# Mutations in a minibinder against a GFA family protein

The target was a GFA family protein from Pseudomonadota.

Target sequence: MSKYTGSCHCGGVRFAIETEAPLGPYFRCNCSLCSRKSAVMGAAPRAALRITAGEELISTYTWNTGEAQHYFCKRCGIYTHHVMRGETQTVGLNMACIDGFDVFSLGDVPVGNGRQEWSVVEGRAS

Starting binder sequence: GPEEAYIYIYPFVLSVLKKDHLKFFGEKLSDYDFDLTFEFLEYDEKTGDVYYKVTLKTKDGKYSMKAELAFNIKSGWYRLLIKKIEKLN

Modelled complex:
Amino acid sequence: MSKYTGSCHCGGVRFAIETEAPLGPYFRCNCSLCSRKSAVMGAAPRAALRITAGEELISTYTWNTGEAQHYFCKRCGIYTHHVMRGETQTVGLNMACIDGFDVFSLGDVPVGNGRQEWSVVEGRAS
Amino acid sequence: GPEEAYIYIYPFVLSVLKKDHLKFFGEKLSDYDFDLTFEFLEYDEKTGDVYYKVTLKTKDGKYSMKAELAFNIKSGWYRLLIKKIEKLN
Repeated sequence: MSKYTGSCHCGGVRFAIETEAPLGPYFRCNCSLCSRKSAVMGAAPRAALRITAGEELISTYTWNTGEAQHYFCKRCGIYTHHVMRGETQTVGLNMACIDGFDVFSLGDVPVGNGRQEWSVVEGRAS
Repeated sequence: GPEEAYIYIYPFVLSVLKKDHLKFFGEKLSDYDFDLTFEFLEYDEKTGDVYYKVTLKTKDGKYSMKAELAFNIKSGWYRLLIKKIEKLN
């Protein structure tokens, strides 16, 4: 069981993640929205994420027929996490918001082609 | 060690790609015993997470795939992010 904490830039939105799953692989995306967010992203089980402070500061942005809901702090503007349509079990993360995680220590981070379909396979090897 | 831990996840990756071949390749293939290569990227000793760059080529040379794998050696959880499937022929 791994434990993580994180926040937006101003510290108003805080969250915790407890999971046995990895947060990676890490990636960027070149789609219209993601190219402007410019975030290194990871993932966690949706049930593993808890907002621990500042839920009232969380706002959402939805575009492209509601394909994804992006959550950000309305005070400082920092994107913290998102949920994708059809991925009810997984939450996407802005890895720069994770306490103690240095996104710049990652070498080249692969760029996903947001104009082409990505696939995720996950599970548990026994 | 962690560099070779992909050996434990290998058959699960193959099984999923074979089961869902139409989703990934768009057609039935003649052989599902793919050539998979795992390049070790990182081991996080604190969490037990191992990261690999994964490439796949089909035996007939028709397709290649690039992906990344995160695998937790303590829990057995994995996530394979498939970035691109390219038809070569």

All structures, and all gains, losses and unchanged outcomes described here, were estimated by computation rather than measured.

## The binder's sheet and helix

The first candidate carried valine in place of Leu69, a residue in binder strand 3 that only grazed target Pro25. The mutation was predicted to be very harmful, and the starting design remained the running best. The candidate could not be placed reliably on the target. So slight a contact hardly explained the loss, though leucine may have supported the binder's own fold.

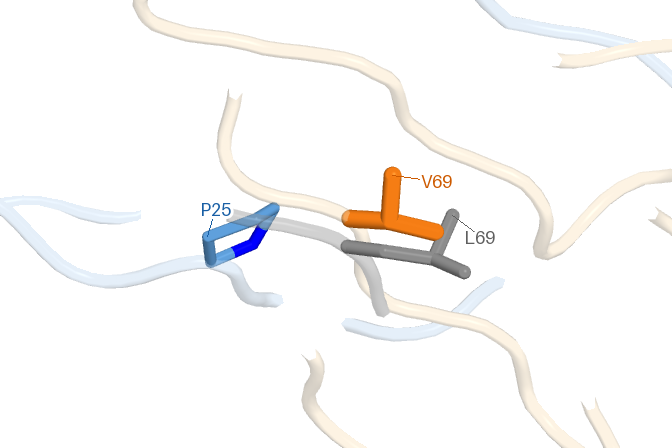
Valine in place of Leu69, overlaid on the earlier pose near target Pro25, with the old side chain gray, the new one orange and target residues blue. Each close-up shows one of several predicted models, with close polar atoms joined by dashes; the discussion ignores those that don't recur across predictions.

In strand 4, methionine in place of Leu80 was combined with arginine in place of Ile85. The leucine had shared a backbone hydrogen bond with target Val121, whereas the isoleucine had made no lasting contact. Predicted binding was stronger, and this candidate became the running best. Met80 kept the backbone bond, and Arg85 hydrogen-bonded to target Ser119 and the backbone of target Glu117, although binder Tyr78 lost its packing against target Val121. The long, polar arginine plausibly extended the interface, but neither mutation was tested alone.

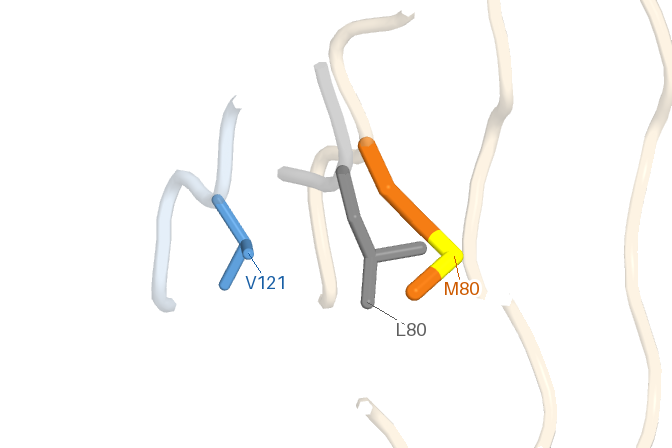
Methionine in place of Leu80, shown with target Val121.

The next candidate had leucine in place of Asp20, a helix residue in marginal contact with target Ser119. It was predicted to impair binding severely and was dropped. Leu20 only brushed target Val121, and binder Arg85 lost its hydrogen bond to target Ser119. The aspartate may have helped organize this polar corner in a way that a hydrocarbon side chain could not.

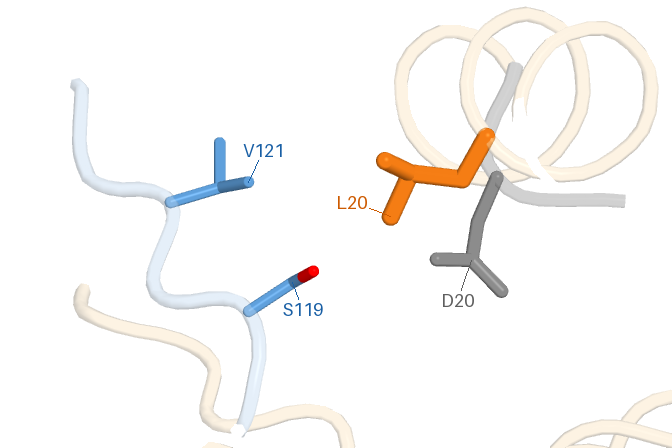
Leucine in place of Asp20, with target Ser119 and Val121.

Methionine in place of Ala70 came together with tyrosine in place of Trp77. From strand 3, the alanine had rested against target Pro22, Gly24 and Pro25; from strand 4, the tryptophan had covered target Glu20, Ala21, Gly123 and Arg124. The predicted effect was strongly negative, and neither was kept. No dependable bound arrangement emerged. Crowding at position 70, a smaller ring at position 77, or both could have been responsible.

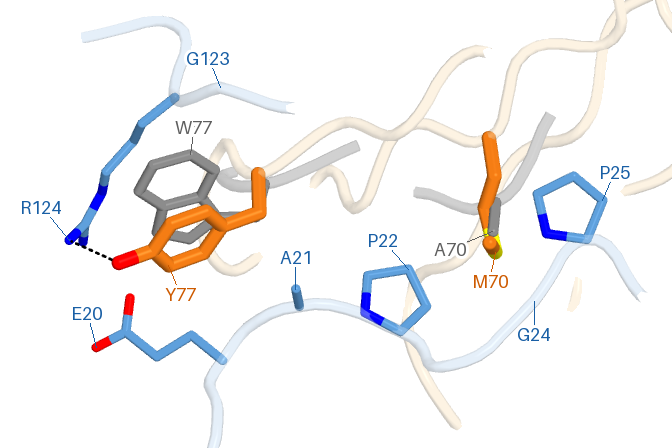
Tyrosine in place of Trp77 and methionine in place of Ala70, with target Glu20, Ala21, Pro22, Gly24, Pro25, Gly123 and Arg124.

Another candidate put asparagine in place of Gly76 and histidine in place of Tyr78, both in strand 4. The old residues had formed backbone hydrogen bonds with target Ala125 and Gly123, respectively, and the tyrosine had lain along target Glu122, Gly123 and Arg124. Predicted binding was much weaker, so the running best stood. The binding mode became uncertain, perhaps because the strand pairing or its aromatic cover was disturbed; the two mutations' effects could not be separated.

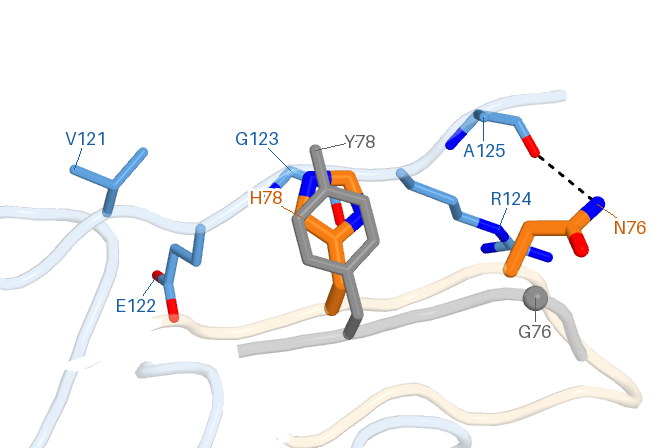
Histidine in place of Tyr78 and asparagine in place of Gly76, alongside target Val121 through Ala125.

Valine in place of Phe12 changed a helix residue that had leaned on target Ala125. This was predicted to be harmless but brought no gain, and phenylalanine was retained. Val12 still met target Ala125, and binder Tyr78 regained contact with target Val121. A smaller hydrophobic side chain apparently sufficed against the alanine.

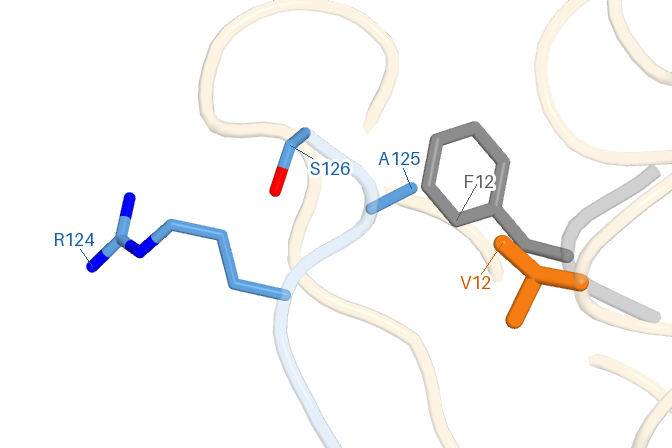
Valine in place of Phe12, with target Arg124, Ala125 and Ser126.

## The outer strands and interface rim

Methionine was introduced in place of Asp49, which had sat in strand 2 against target Pro22. The mutation was predicted to impair binding greatly and was discarded. With no trustworthy model of the complex, the cause stayed unclear, though this site may have preferred a short, polar side chain.

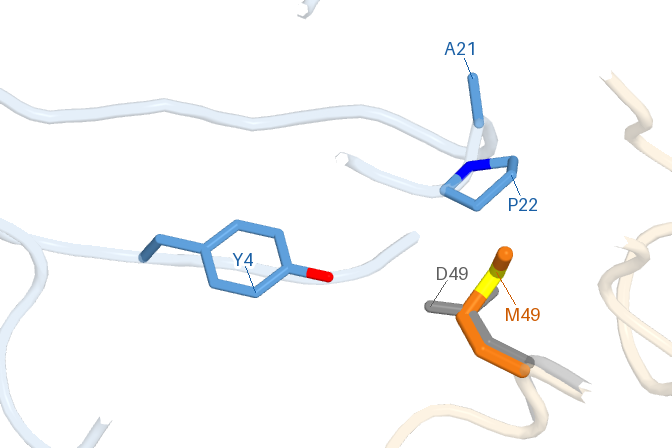
Methionine in place of Asp49, superimposed on the earlier pose with target Tyr4, Ala21 and Pro22.

Arginine in place of Glu42 reversed the charge of a strand 1 residue that had no persistent contact with the target. The predicted effect was positive, and the mutation joined Met80 and Arg85 in the running best. Arg42 lightly touched target Tyr26 and Leu106. Its longer reach or altered charge may have helped, but contacts this faint did not settle the reason.

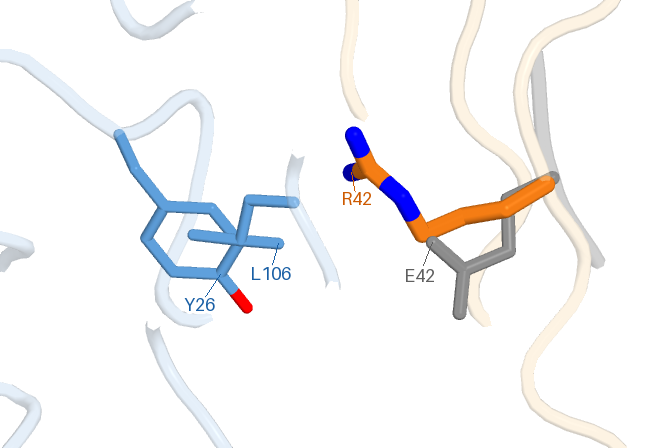
Arginine in place of Glu42, with target Tyr26 and Leu106.

Asparagine in place of Tyr51 was paired with aspartate in place of Ser75. The strand 2 tyrosine had lain over target Gly24, Pro25 and Tyr26, hydrogen-bonding to Tyr26 and the Gly24 backbone. The loop serine had touched target Glu20 and bonded to its backbone, while its own backbone bonded to target Arg124. The pair was predicted to be highly harmful and was not adopted. Asn51 scarcely reached target Gly24 and Pro25. Asp75 gained a hydrogen bond to the backbone of target Met1 but brought negative charge close to target Glu20. Lost aromatic packing and charge repulsion could each have contributed, despite new hydrogen bonds elsewhere.

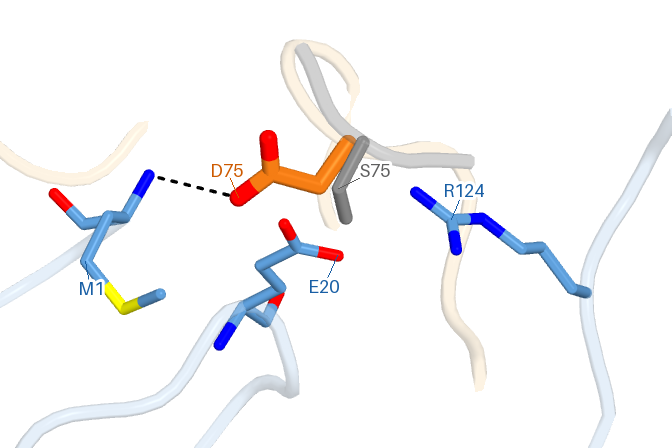
Aspartate in place of Ser75, with target Met1, Glu20 and Arg124.

The following candidate carried glutamate in place of both Asn72 and Arg85. The strand 3 asparagine had skimmed target Glu20 and Pro22, and the arginine had bonded to target Glu117 and Ser119. Predicted binding was far weaker than for the running best, which was kept. Glu72 remained in marginal contact, Glu85 had no stable partner, and binder Tyr51, Ile82 and Lys83 each lost an interaction. Removing the arginine's hydrogen bond donors and adding acids near target glutamates were both plausible causes.

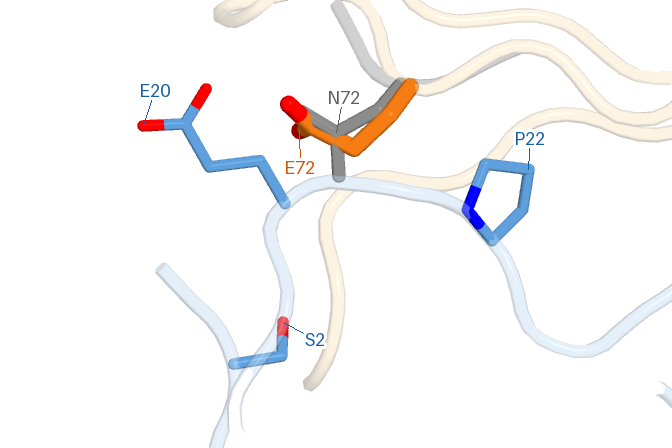
Glutamate in place of Asn72, with target Ser2, Glu20 and Pro22.

## The helix and the center of the sheet

Threonine in place of Phe12 and serine in place of Asp20 altered helix residues that had contacted target Ala125 and, faintly, target Ser119. Together they had a large negative predicted effect and were set aside. Thr12 only grazed target Arg124 through Ser126, and Ser20 made no consistent contact. Binder Ser75, Trp77 and Lys83 also lost interactions, suggesting that one or both helix mutations changed how the sheet sat on the target.

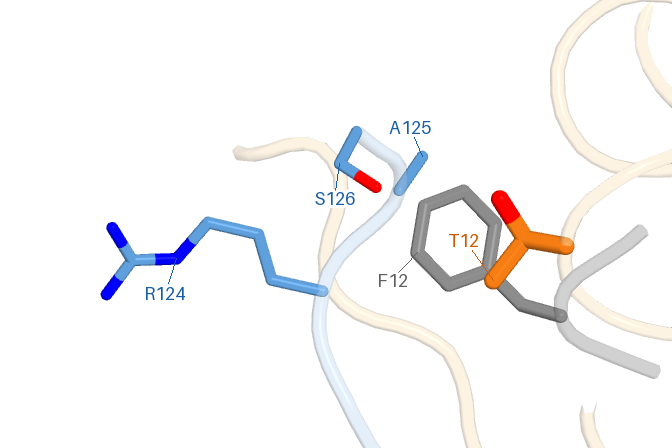
Threonine in place of Phe12, with the old binder overlaid on the new pose beside target Arg124, Ala125 and Ser126.

Lysine in place of Ala70 changed the residue lying against target Pro22, Gly24 and Pro25. It was predicted to be very harmful, and alanine stayed. No convincing complex was obtained. As with the earlier methionine, a long side chain probably had too little room against this target loop.

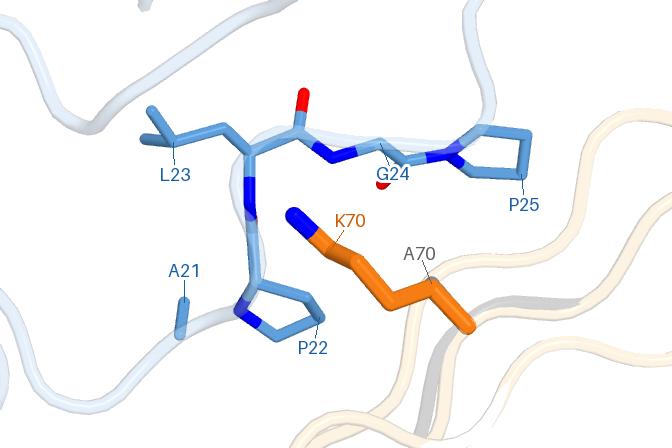
Lysine in place of Ala70, laid over the earlier pose with target Ala21 through Pro25.

Tyrosine was then tried in place of Arg79 in strand 4. The arginine had hydrogen-bonded to the backbones of target Pro22 and Gly24, formed a salt bridge with target Glu122, and packed against target Pro25, Ala43 and Val120. Predicted binding was much weaker, and the candidate was rejected. Its position on the target could not be established. A rigid, neutral ring presumably could not replace the arginine's charge and multiple hydrogen bond donors.

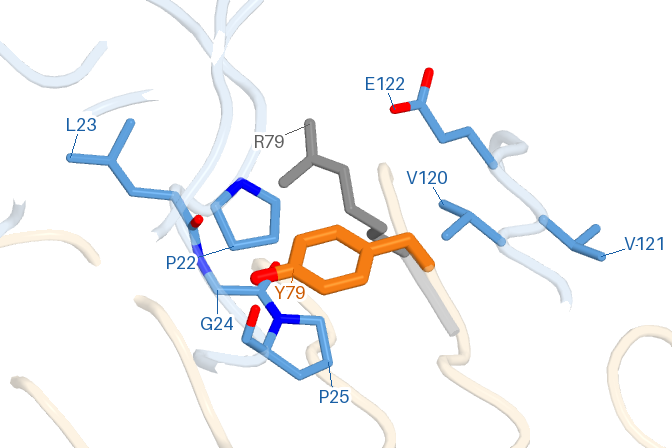
Tyrosine in place of Arg79, superimposed on the earlier pose with target Pro22 through Pro25 and Val120 through Glu122.

Aspartate in place of Phe12 put a charge at the helix contact with target Ala125. This was predicted to impair binding, though less drastically than the preceding mutation, and was not retained. Asp12 only brushed target Gly123 and Arg124. Binder Glu68 lost contact with target Pro110, while binder Met80 gained contact with target Val121. Given the tolerance for valine, nonpolar character seemed to matter more here than size.

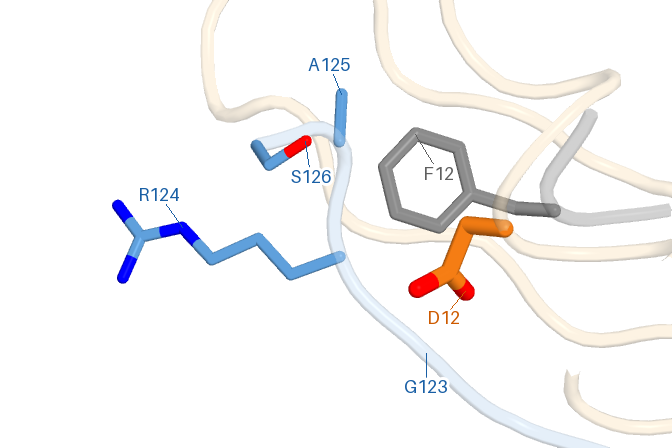
Aspartate in place of Phe12, with target Gly123 through Ser126.

## The pairing strand and the sheet's margins

Glutamate in place of Ser75 changed the loop residue that had hydrogen-bonded to target Glu20 and Arg124. The predicted effect was strongly negative, leaving the running best unchanged. Glu75 formed a salt bridge with target Arg124, but lost the bond to the backbone of target Glu20 and lay near that residue's negative charge. Those costs, shared with the earlier aspartate, probably outweighed the salt bridge.

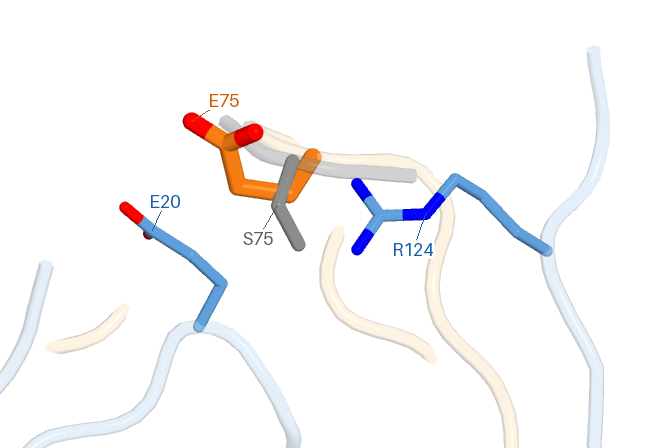
Glutamate in place of Ser75, with target Glu20 and Arg124.

Another candidate had tyrosine in place of Lys83, a strand 4 residue that had rested on target Pro110 and Trp118 and bonded to the latter through its backbone. The mutation was predicted to improve binding and entered the running best. Tyr83 preserved those contacts, binder Asp20 gained a hydrogen bond to target Ser119, and binder Leu81 reached target Pro110. An aromatic ring likely suited the proline and tryptophan surface better than a flexible, charged chain.

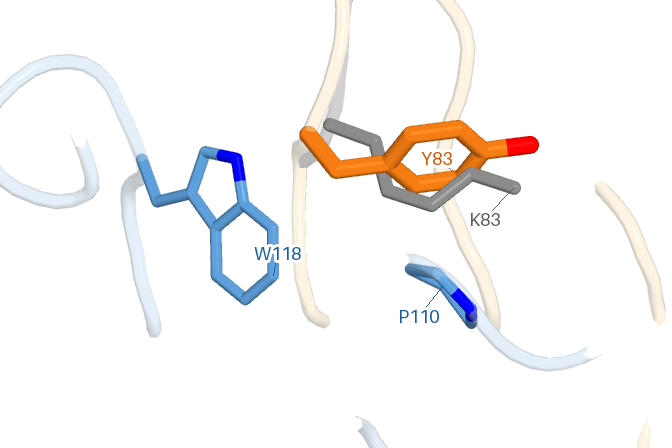
Tyrosine in place of Lys83, with target Pro110 and Trp118.

Methionine in place of Gly76 added a side chain where the binder backbone had paired with target Ala125. Predicted binding was essentially unchanged, and glycine was kept. Met76 maintained the hydrogen bond and also packed against that alanine. Glycine thus appeared dispensable, hinting that the earlier loss with Asn76 and His78 arose from the histidine or from something particular to asparagine.

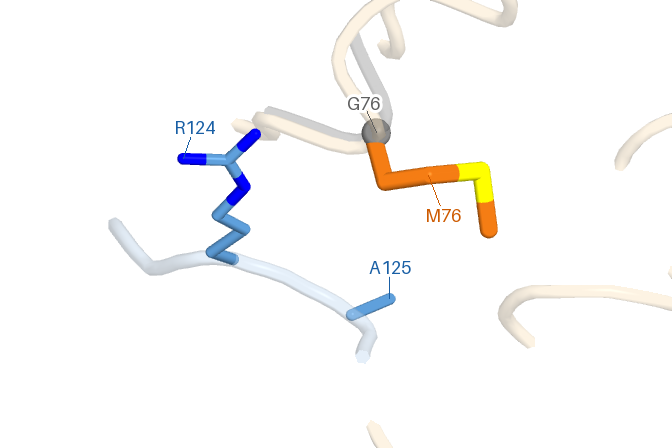
Methionine in place of Gly76, with target Arg124 and Ala125.

Isoleucine in place of Asp49 altered the strand 2 contact with target Pro22. It was predicted to be severely harmful and was not carried forward. Ile49 still met the proline, and binder Asn72 and Met80 gained interactions. However, binder Asp20 lost its bond to target Ser119, and binder Arg42 and Thr47 lost packing against target Leu106 and Ser2, respectively. As methionine also fared poorly, larger nonpolar residues here may have unsettled the binder's seating.

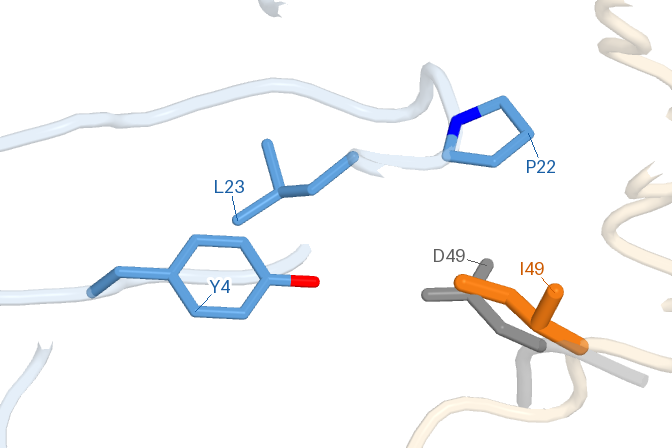
Isoleucine in place of Asp49, with target Tyr4, Pro22 and Leu23.

## The whole interface

The best design overall carried arginine in place of Glu42, methionine in place of Leu80, tyrosine in place of Lys83 and arginine in place of Ile85. Its predicted binding was much stronger than that of the starting design, and its interface was modelled with confidence.

Final binder sequence: GPEEAYIYIYPFVLSVLKKDHLKFFGEKLSDYDFDLTFEFLRYDEKTGDVYYKVTLKTKDGKYSMKAELAFNIKSGWYRMLIYKREKLN

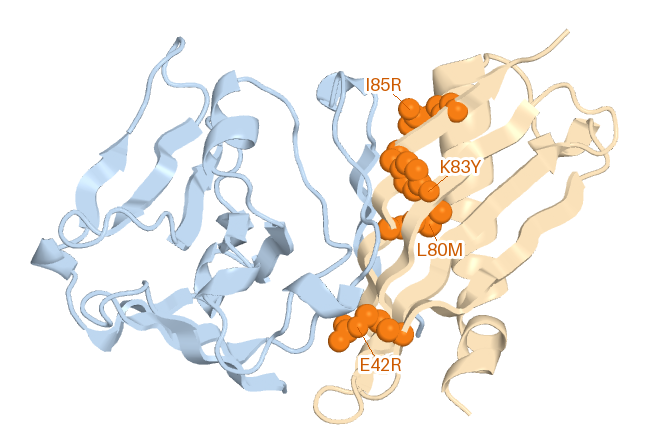
The whole final complex, with the target pale blue, the binder pale orange and side chains that differ from the start as orange spheres.

The predictions favored a binder whose strand 4 paired, through the backbones of positions 76, 78, 80 and 82, with the target segment from Ser119 to Ala125. In the best design, binder Arg79 linked target Glu122 to the target loop spanning Pro22 to Pro25, and a small residue at binder position 70 fitted against that loop. Binder Tyr51, Trp77 and Tyr78 supplied broad aromatic contacts, although each was changed only alongside another residue. Around this center, the favored binder had tyrosine at 83, a nonpolar residue at 12, serine at 75, aspartates at 20 and 49, arginine at 42, and arginine at 85 together with methionine at 80.

The predictions argued against long side chains at binder position 70, acids at 75 or 12, larger nonpolar replacements for the aspartates at 20 and 49, valine at 69, and exchanging the arginine at 79 for a neutral ring.